Student: The target is an ArsR family transcriptional regulator from Actinomycetes.

Target sequence: MTKLQRPPAPHPAESVECCPAQNSNDSGRSSTDFEGLAAGLKAIADPTRLKILDIVATAPRSEVCVCDLPEPLGLTQPTVSHHLKVLVEAGLLRREKRGVWAYFSLVPAALGDLVASIPAADAPARFSVTQSGVSR

Starting minibinder: SKKEERYKQAIEIAEELGLKYKLDPEKNDDGVAIVILKLPKSNAYELIVEVYEDKFDLIEFDGDILSDYEEYNREDAKEKIKSL

Predicted starting complex, target first:
């Protein structure tokens, strides 16, 4: 396998330290990689990739075979495979081969950690339950 | 557009090699162009070509089984496709 490898790792943004009332996680901000954070956010800033994450999260055993995704998404297999690759490279999905089949599952805590890294994560009102940005 | 140019790159390779091809027209925000090539020696196998700004990913697909990705520059991608 000669993938283009990992994208720049999505690291917590240094900007969370700008939130004065919050001291629960100040240790993770010493060297923020905005390139990695942006790459991670770009990976989820796509309606299809959000739907893939939802399908995986709600599937039995929280995993899906690659072959089961084109139909509920209404997409071709090549397009689904591209989206899965983007999510794996972003560290949000884990790919496992079982025999000839590729299975995908959520990387524990990865999406939550990405969302927690967004600057101004405790800004009022306009950010509902997620800090991953509104794509509407 | 960059995506149209990326489609053209894969189409040029397919036409130079005499291969039938199909564009994957699905919308994506990543700007990748996805083209499916028919391999002349195997009716059951297709080659998925993903064209990025500076690389090509080649993936063999038989309808149920998806190979791991293989990354190439343009010249090496053409030679690999020709060898299949």
């Amino acid at each position: 396998m000669t993938k283009l490898q990992r994208p720049p790792a999505p690291h917590p943004a240094e900007s969370v330290e700008c939130c004065p009332a919050q001291n629960s996680n100040d240790s993770g901000r010493s060297s923020t990689d905005f390139e990695g954070l942006a790459a991670g956010l770009k990976a989820i800033a796509d309606p299809t990739r959000l739907k893939i994450l939802d399908i995986v999260a709600t599937a039995p055993r929280s995993e899906v075979c690659v072959c089961d995704l084109p139909e509920p998404l209404g997409l071709t297999q090549p397009t689904v495979s591209h989206h899965l690759k983007v999510l794996v490279e972003a560290g949000l999905l884990r790919r496992e081969k079982r025999g000839v089949w590729a299975y995908f599952s959520l990387v524990p805590a990865a999406l939550g950690d990405l969302v927690a890294s967004i600057p101004a994560a405790d800004a009022p009102a306009r950010f509902s339950v997620t800090q991953s940005g509104v794509s509407r | 557009s960059k995506k149209e140019e990326r489609y053209k790159q894969a189409i040029e390779i397919a036409e130079e090699l005499g291969l039938k091809y199909k564009l994957d027209p699905e919308k994506n925000d990543d700007g990748v162009a996805i083209v499916i090539l028919k391999l002349p020696k195997s009716n059951a196998y297709e080659l998925i070509v993903e064209v990025y700004e500076d690389k090509f990913d080649l993936i063999e697909f038989d309808g149920d089984i998806l190979s791991d990705y293989e990354e190439y520059n343009r010249e090496d991608a053409k030679e690999k496709i020709k060898s299949l």

Tutor: All structures and binding changes here are computational predictions, not measurements.

Student: Characterise the binding outcome of K55P+E71D.

Tutor: Predicted binding is impaired, and the mutant has no reliable pose. Neither the binder's loop residue Lys55 nor its strand residue Glu71 steadily touches the target, so contacts don't explain this. Proline might strain the loop.

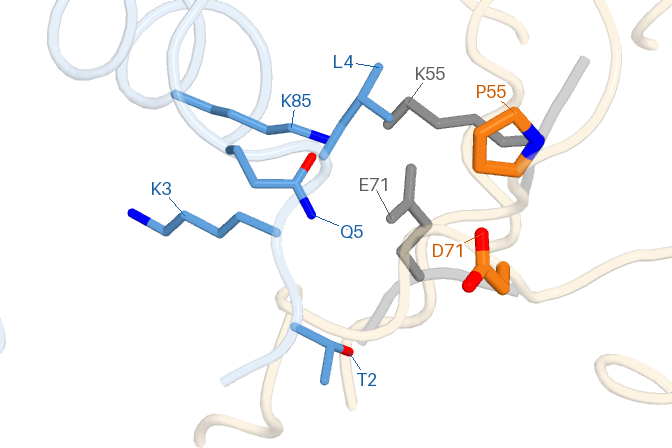
E71D and K55P laid onto the earlier pose, with old side chains gray, new ones orange, and target residues, including Lys3, Leu4 and Lys85, blue. Throughout, dashed lines are the polar contacts of just the one model drawn; the text counts only contacts that most of the models share.

Student: If we swap in I34D+E70I, does the binder hold on any differently?

Tutor: Yes, it is predicted to lose hold, with its placement uncertain. Binder Ile34, on a strand, packs against target Pro78 and His82, while binder Glu70 has no stable contact. A charged aspartate probably suits that packing poorly, though either mutation could contribute.

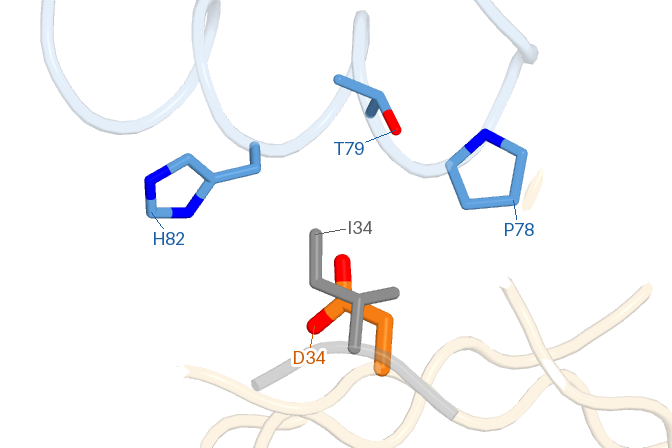
I34D with target Pro78, Thr79 and His82.

Student: Say whether V32I+I34V hurts or helps.

Tutor: It hurts in the model, leaving no trustworthy pose. Binder Val32 and Ile34 both rest on target His82. The mutations merely move a methyl group between positions, so shape may matter here as well as hydrophobicity.

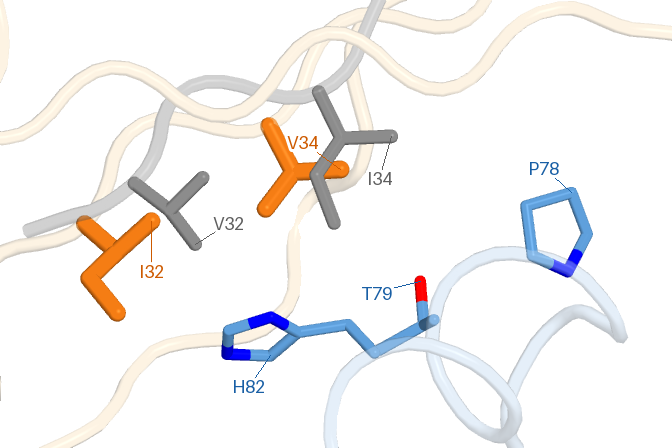
I34V and V32I with target Pro78, Thr79 and His82.

Student: What is the binding outcome of D30S+Y52Q+E71Y?

Tutor: Weaker predicted binding, with no dependable pose. Binder Asp30 forms a salt bridge with target Arg49 and a hydrogen bond to His82; binder Tyr52 hydrogen-bonds to target His82 and Lys85. Serine lacks the charge and glutamine the ring, plausibly disrupting these loop contacts. Binder Glu71 has no steady contact to lose.

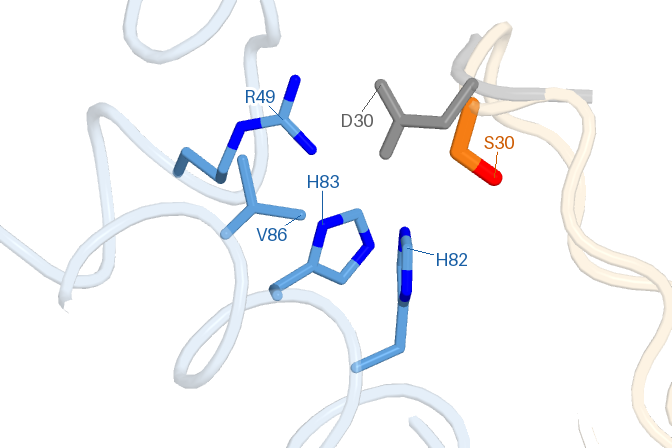
D30S laid onto the earlier pose, with target Arg49, His82, His83 and Val86.

Student: Does I48W+L66S change the binder's hold?

Tutor: Yes, it is predicted to hold better, and becomes the best design so far. On a binder strand, Ile48 packs against target Pro78; the broader tryptophan also reaches Gln77, which may explain the gain. Binder loop position 66 goes from grazing target Ser81 and Arg95 to grazing Val66. The pose shifts, and binder Ile34 leaves target His82.

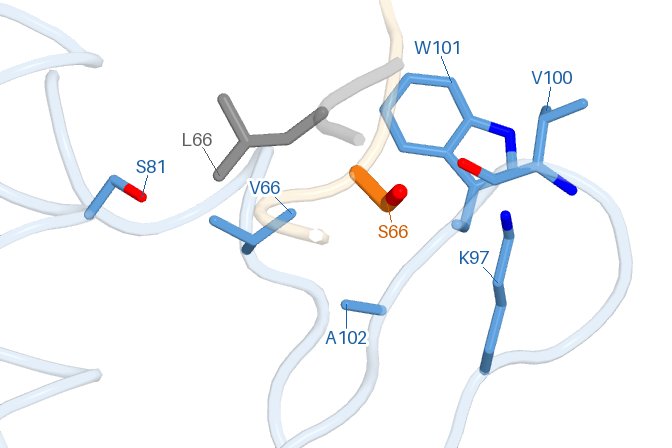
L66S with target Val66, Ser81, Lys97 and Trp101.

Student: Does D68S hurt or help?

Tutor: Neither; predicted binding is about the same, so it isn't kept. Binder Asp68 only brushes target Arg95 and Lys97 at this stage, and serine still brushes Arg95, suggesting the charge contributes little here. The pose shifts, and binder Tyr69 stops packing on target Lys85.

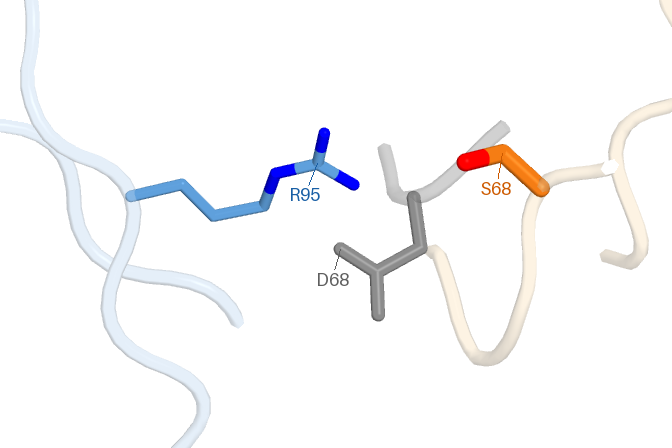
D68S with target Arg95, the old binder laid onto the new pose.

Student: Characterise the outcome of D30W+Y69V.

Tutor: Predicted binding is severely impaired, and no convincing pose emerges. Tryptophan cannot replace binder Asp30's salt bridge to target Arg49. Valine lacks the reach and hydroxyl with which binder Tyr69 packs on target Lys85 and hydrogen-bonds to Glu89. Either loss could matter.

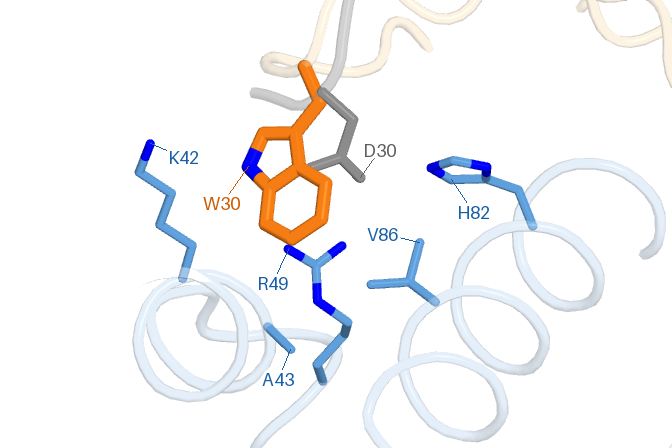
D30W laid onto the earlier pose, with target Arg49, His82 and Val86.

Student: With E50K+D68Q, does the binder hold on differently?

Tutor: Yes, its predicted hold weakens and its position is unresolved. Binder Glu50, on a strand, pairs with target Lys85, so lysine probably turns attraction into repulsion. D68Q removes another negative charge, though one only loosely touching target Arg95 and Lys97.

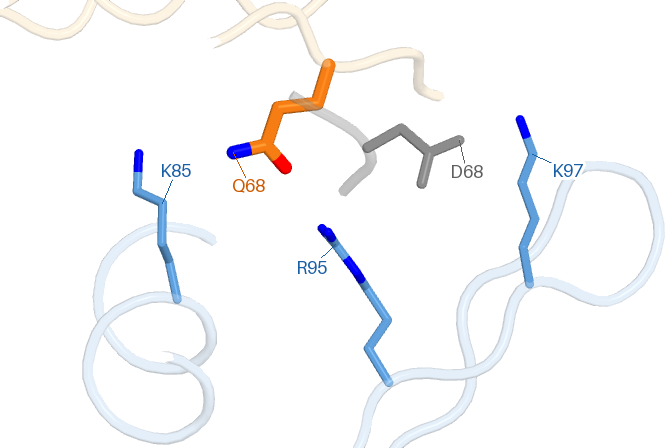
D68Q laid onto the earlier pose, with target Lys85, Arg95 and Lys97.

Student: Say whether D29H+I36F+S66M hurts or helps.

Tutor: It hurts badly in the prediction, with no credible pose. Binder Ile36 packs on target Pro78, while binder Asp29 and Ser66 just skim target Asp46 and Val66, respectively. All three replacements are bulkier, so crowding is possible, but I can't single one out.

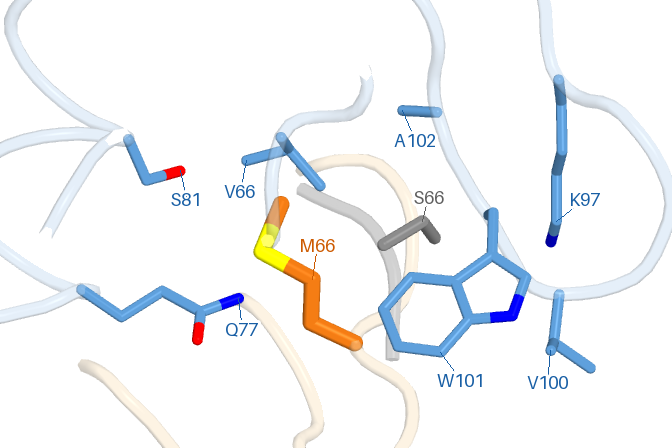
S66M laid onto the earlier pose, with target Val66, Gln77, Ser81 and Trp101.

Student: How does binding fare with K27R+V32A?

Tutor: It is predicted to be impaired, with the pose in doubt. Binder Lys27 has no lasting contact, but alanine trims the binder's Val32, which packs on target His82. Together with V32I+I34V, this hints that valine fits well, although neither mutant isolates it.

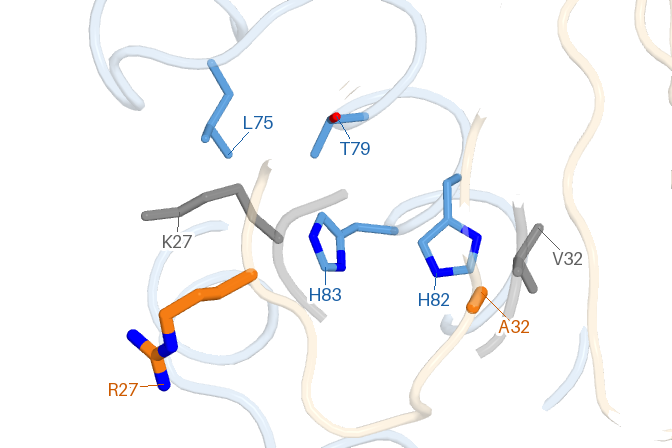
K27R and V32A with target Leu75, Thr79, His82 and His83.

Student: If we swap in I65A, does the hold change?

Tutor: Yes, the modelled hold improves, making this the best design so far. The binder's Ile65 only grazes target Gln77, Val100 and Trp101, whereas alanine packs against Val100. The smaller side chain probably lets the binder's loop settle closer.

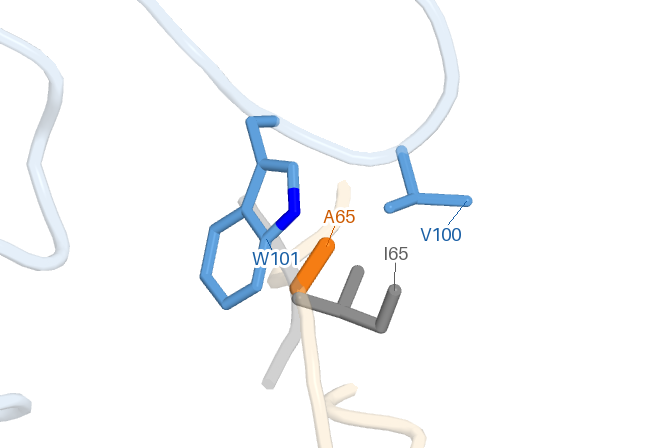
I65A with target Val100 and Trp101.

Student: Does W48L+A77V hurt or help?

Tutor: It hurts predicted binding. Binder Trp48 now covers target Gln77, Pro78 and Ser81; leucine keeps only Pro78. Binder position 77, in a helix, has no steady contact either way. The lost coverage likely outweighs new packing between binder Glu50 and target His82.

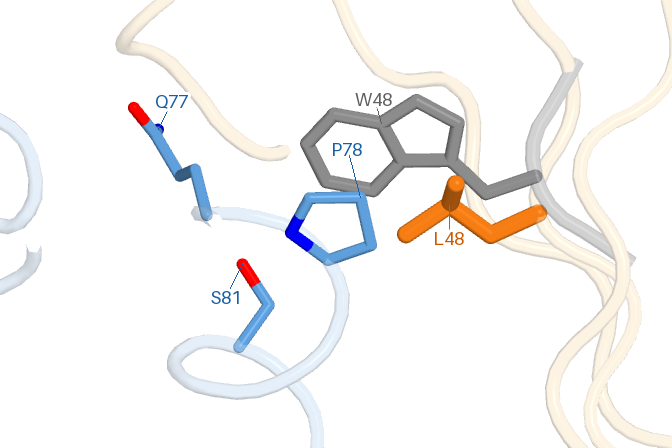
W48L with target Gln77, Pro78 and Ser81.

Student: Characterise the binding outcome of P25E+E50D.

Tutor: Predicted binding improves, and both mutations carry forward. Binder Asp50 keeps the salt bridge to target Lys85 with a shorter side chain, and binder loop position 25 makes no stable contact before or after. The contacts don't account for the gain.

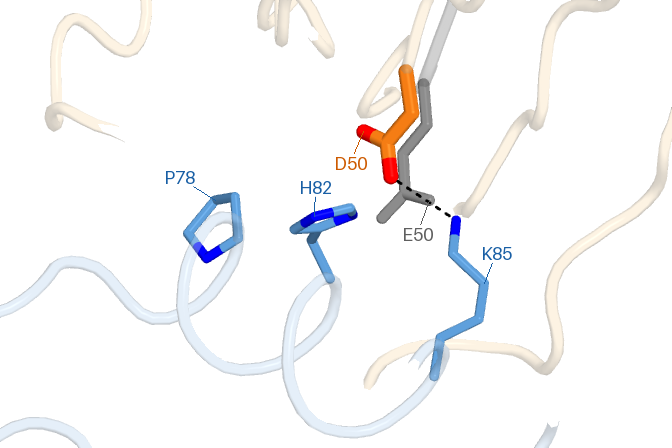
E50D with target Pro78, His82 and Lys85.

Student: Does the binder hold on differently with I59A+D64G+D68E?

Tutor: Yes, better in the model, so this is now the best design so far. Binder Asp64 hardly touches target Trp101, while Gly64 hydrogen-bonds to target Gln77 through its backbone. Binder Asp68 by now has a salt bridge to target Arg95, which glutamate preserves; binder position 59 has no steady contact.

Nearby, binder Ala65 gains packing on target Ala102, and binder Ser66 a backbone hydrogen bond to Arg95. Binder Tyr69 gains packing on target Ser81 but loses its bond to Glu89. Glycine's flexibility may let the loop fit better, though the three mutations share the credit.

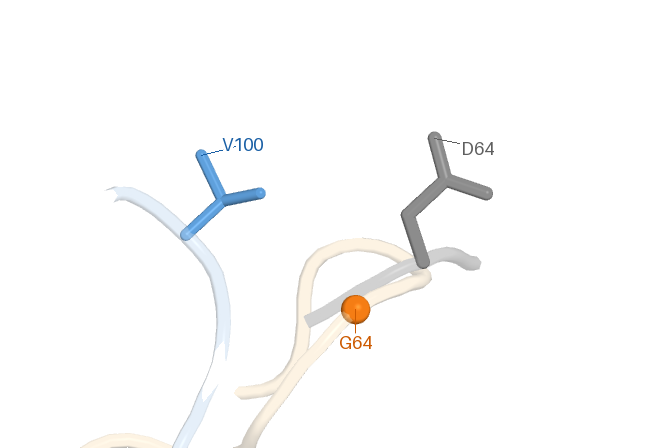
D64G with target Val100.

Student: Say whether E26I+Y69F hurts or helps.

Tutor: It helps predicted binding, and both are kept. Binder Glu26 packs on target Leu75, Thr76 and Thr79 and bonds to the Thr76 backbone; isoleucine packs on His83 instead. Binder Phe69 retains tyrosine's packing on target Ser81 and Lys85, so the hydroxyl seems dispensable.

Binder Asn28 and Asp50 gain hydrogen bonds to target Asp46 and His82, respectively. Binder Asp29 no longer sits near the like-charged Asp46, which may help, although binder Ile34 loses target Pro78.

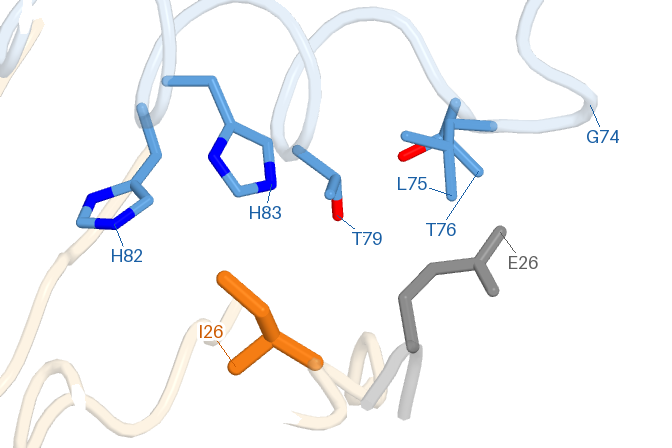
E26I with target Leu75, Thr76, Thr79 and His83.

Student: What is the outcome of F61G+S66D?

Tutor: Predicted binding is greatly impaired. Binder Asp66 forms salt bridges with target Arg95 and Lys97, and binder Tyr52 gains a hydrogen bond to His82. But Ser66's backbone bond to Arg95 goes, as do binder Gly64's bond to target Gln77 and Ala65's packing on target Ala102. Binder Phe61 only brushes Gln77, yet glycine could destabilise its strand. Either mutation may unseat the loop.

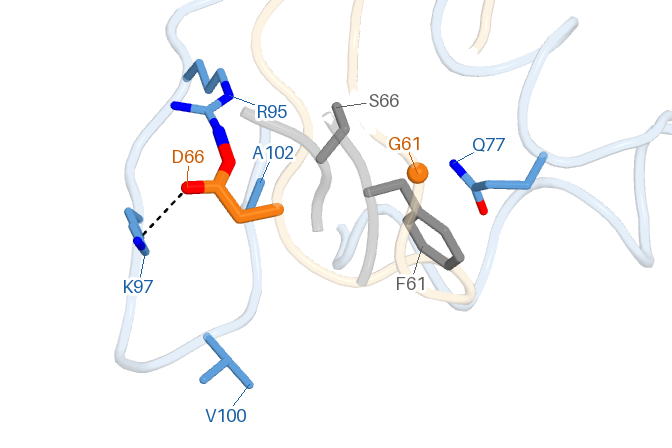
S66D and F61G with target Gln77, Arg95, Lys97 and Ala102.

Student: If we swap in I26V+W48K, does the hold change?

Tutor: Yes, the predicted hold is far weaker. Binder Val26 packs on target Thr79 instead of His83, and binder Lys48 keeps Pro78 but loses Gln77 and Ser81. The pose shifts: binder Ile34 and Phe61 pick up target Pro78, while binder Asp50 loses its hydrogen bond to His82. As with leucine, losing tryptophan's broad ring is a likely contributor.

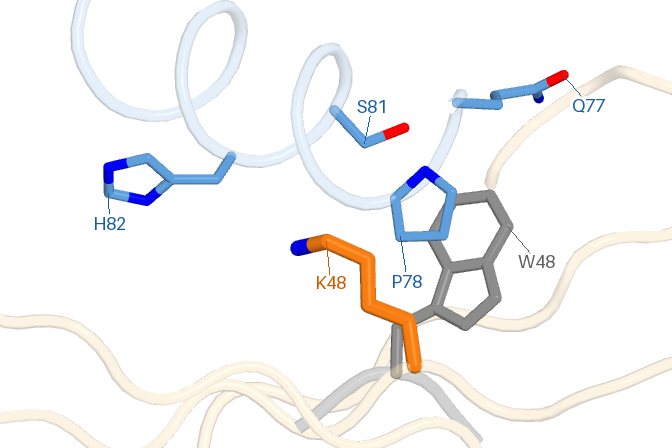
W48K with target Gln77, Pro78, Ser81 and His82.

Student: Which design is best overall?

Tutor: The one combining P25E+E26I+I48W+E50D+I59A+D64G+I65A+L66S+D68E+Y69F. It is predicted to bind far better than the start, with a confidently modelled interface.

Final sequence: SKKEERYKQAIEIAEELGLKYKLDEIKNDDGVAIVILKLPKSNAYELWVDVYEDKFDLAEFDGGASSEFEEYNREDAKEKIKSL

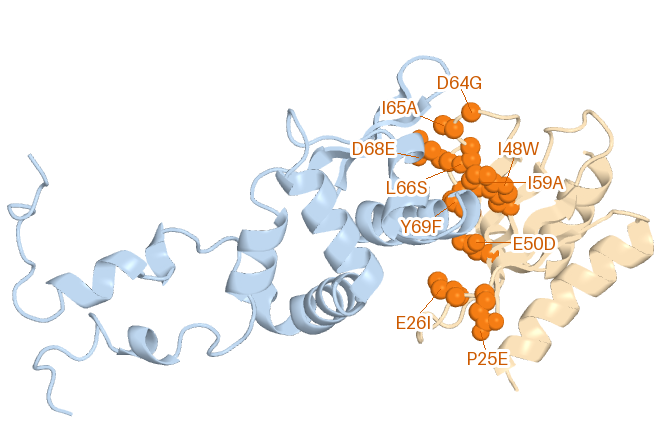
The final complex, with the target pale blue, the binder pale orange, and side chains that differ from the start as orange spheres.

Student: What does this target want from a binder?

Tutor: The predictions favor close packing along the target helix from Gln77 to Lys85. The binder supplies a broad aromatic at 48, another ring at 69, and branched hydrophobic residues at 26, 32, 34 and 36.

They also favor acids facing the target's positive charges: binder Asp30 at Arg49, Asp50 and Asp57 at Lys85, and Glu68 at Arg95. Binder Asp24, Asn28 and Tyr52 add hydrogen bonds to target Thr76 and Thr79, Asp46, and Lys85, respectively. Small residues at binder positions 64 to 66 go with backbone bonds to target Gln77, Val100 and Arg95, and alanine at 65 is the only gain isolated to one mutation.

The predictions argue against shrinking binder Trp48, removing the acids at 30 or 50, disturbing Val32 and Ile34, or adding salt bridges at the expense of the loop's fit, though these warnings all rest on combined mutations.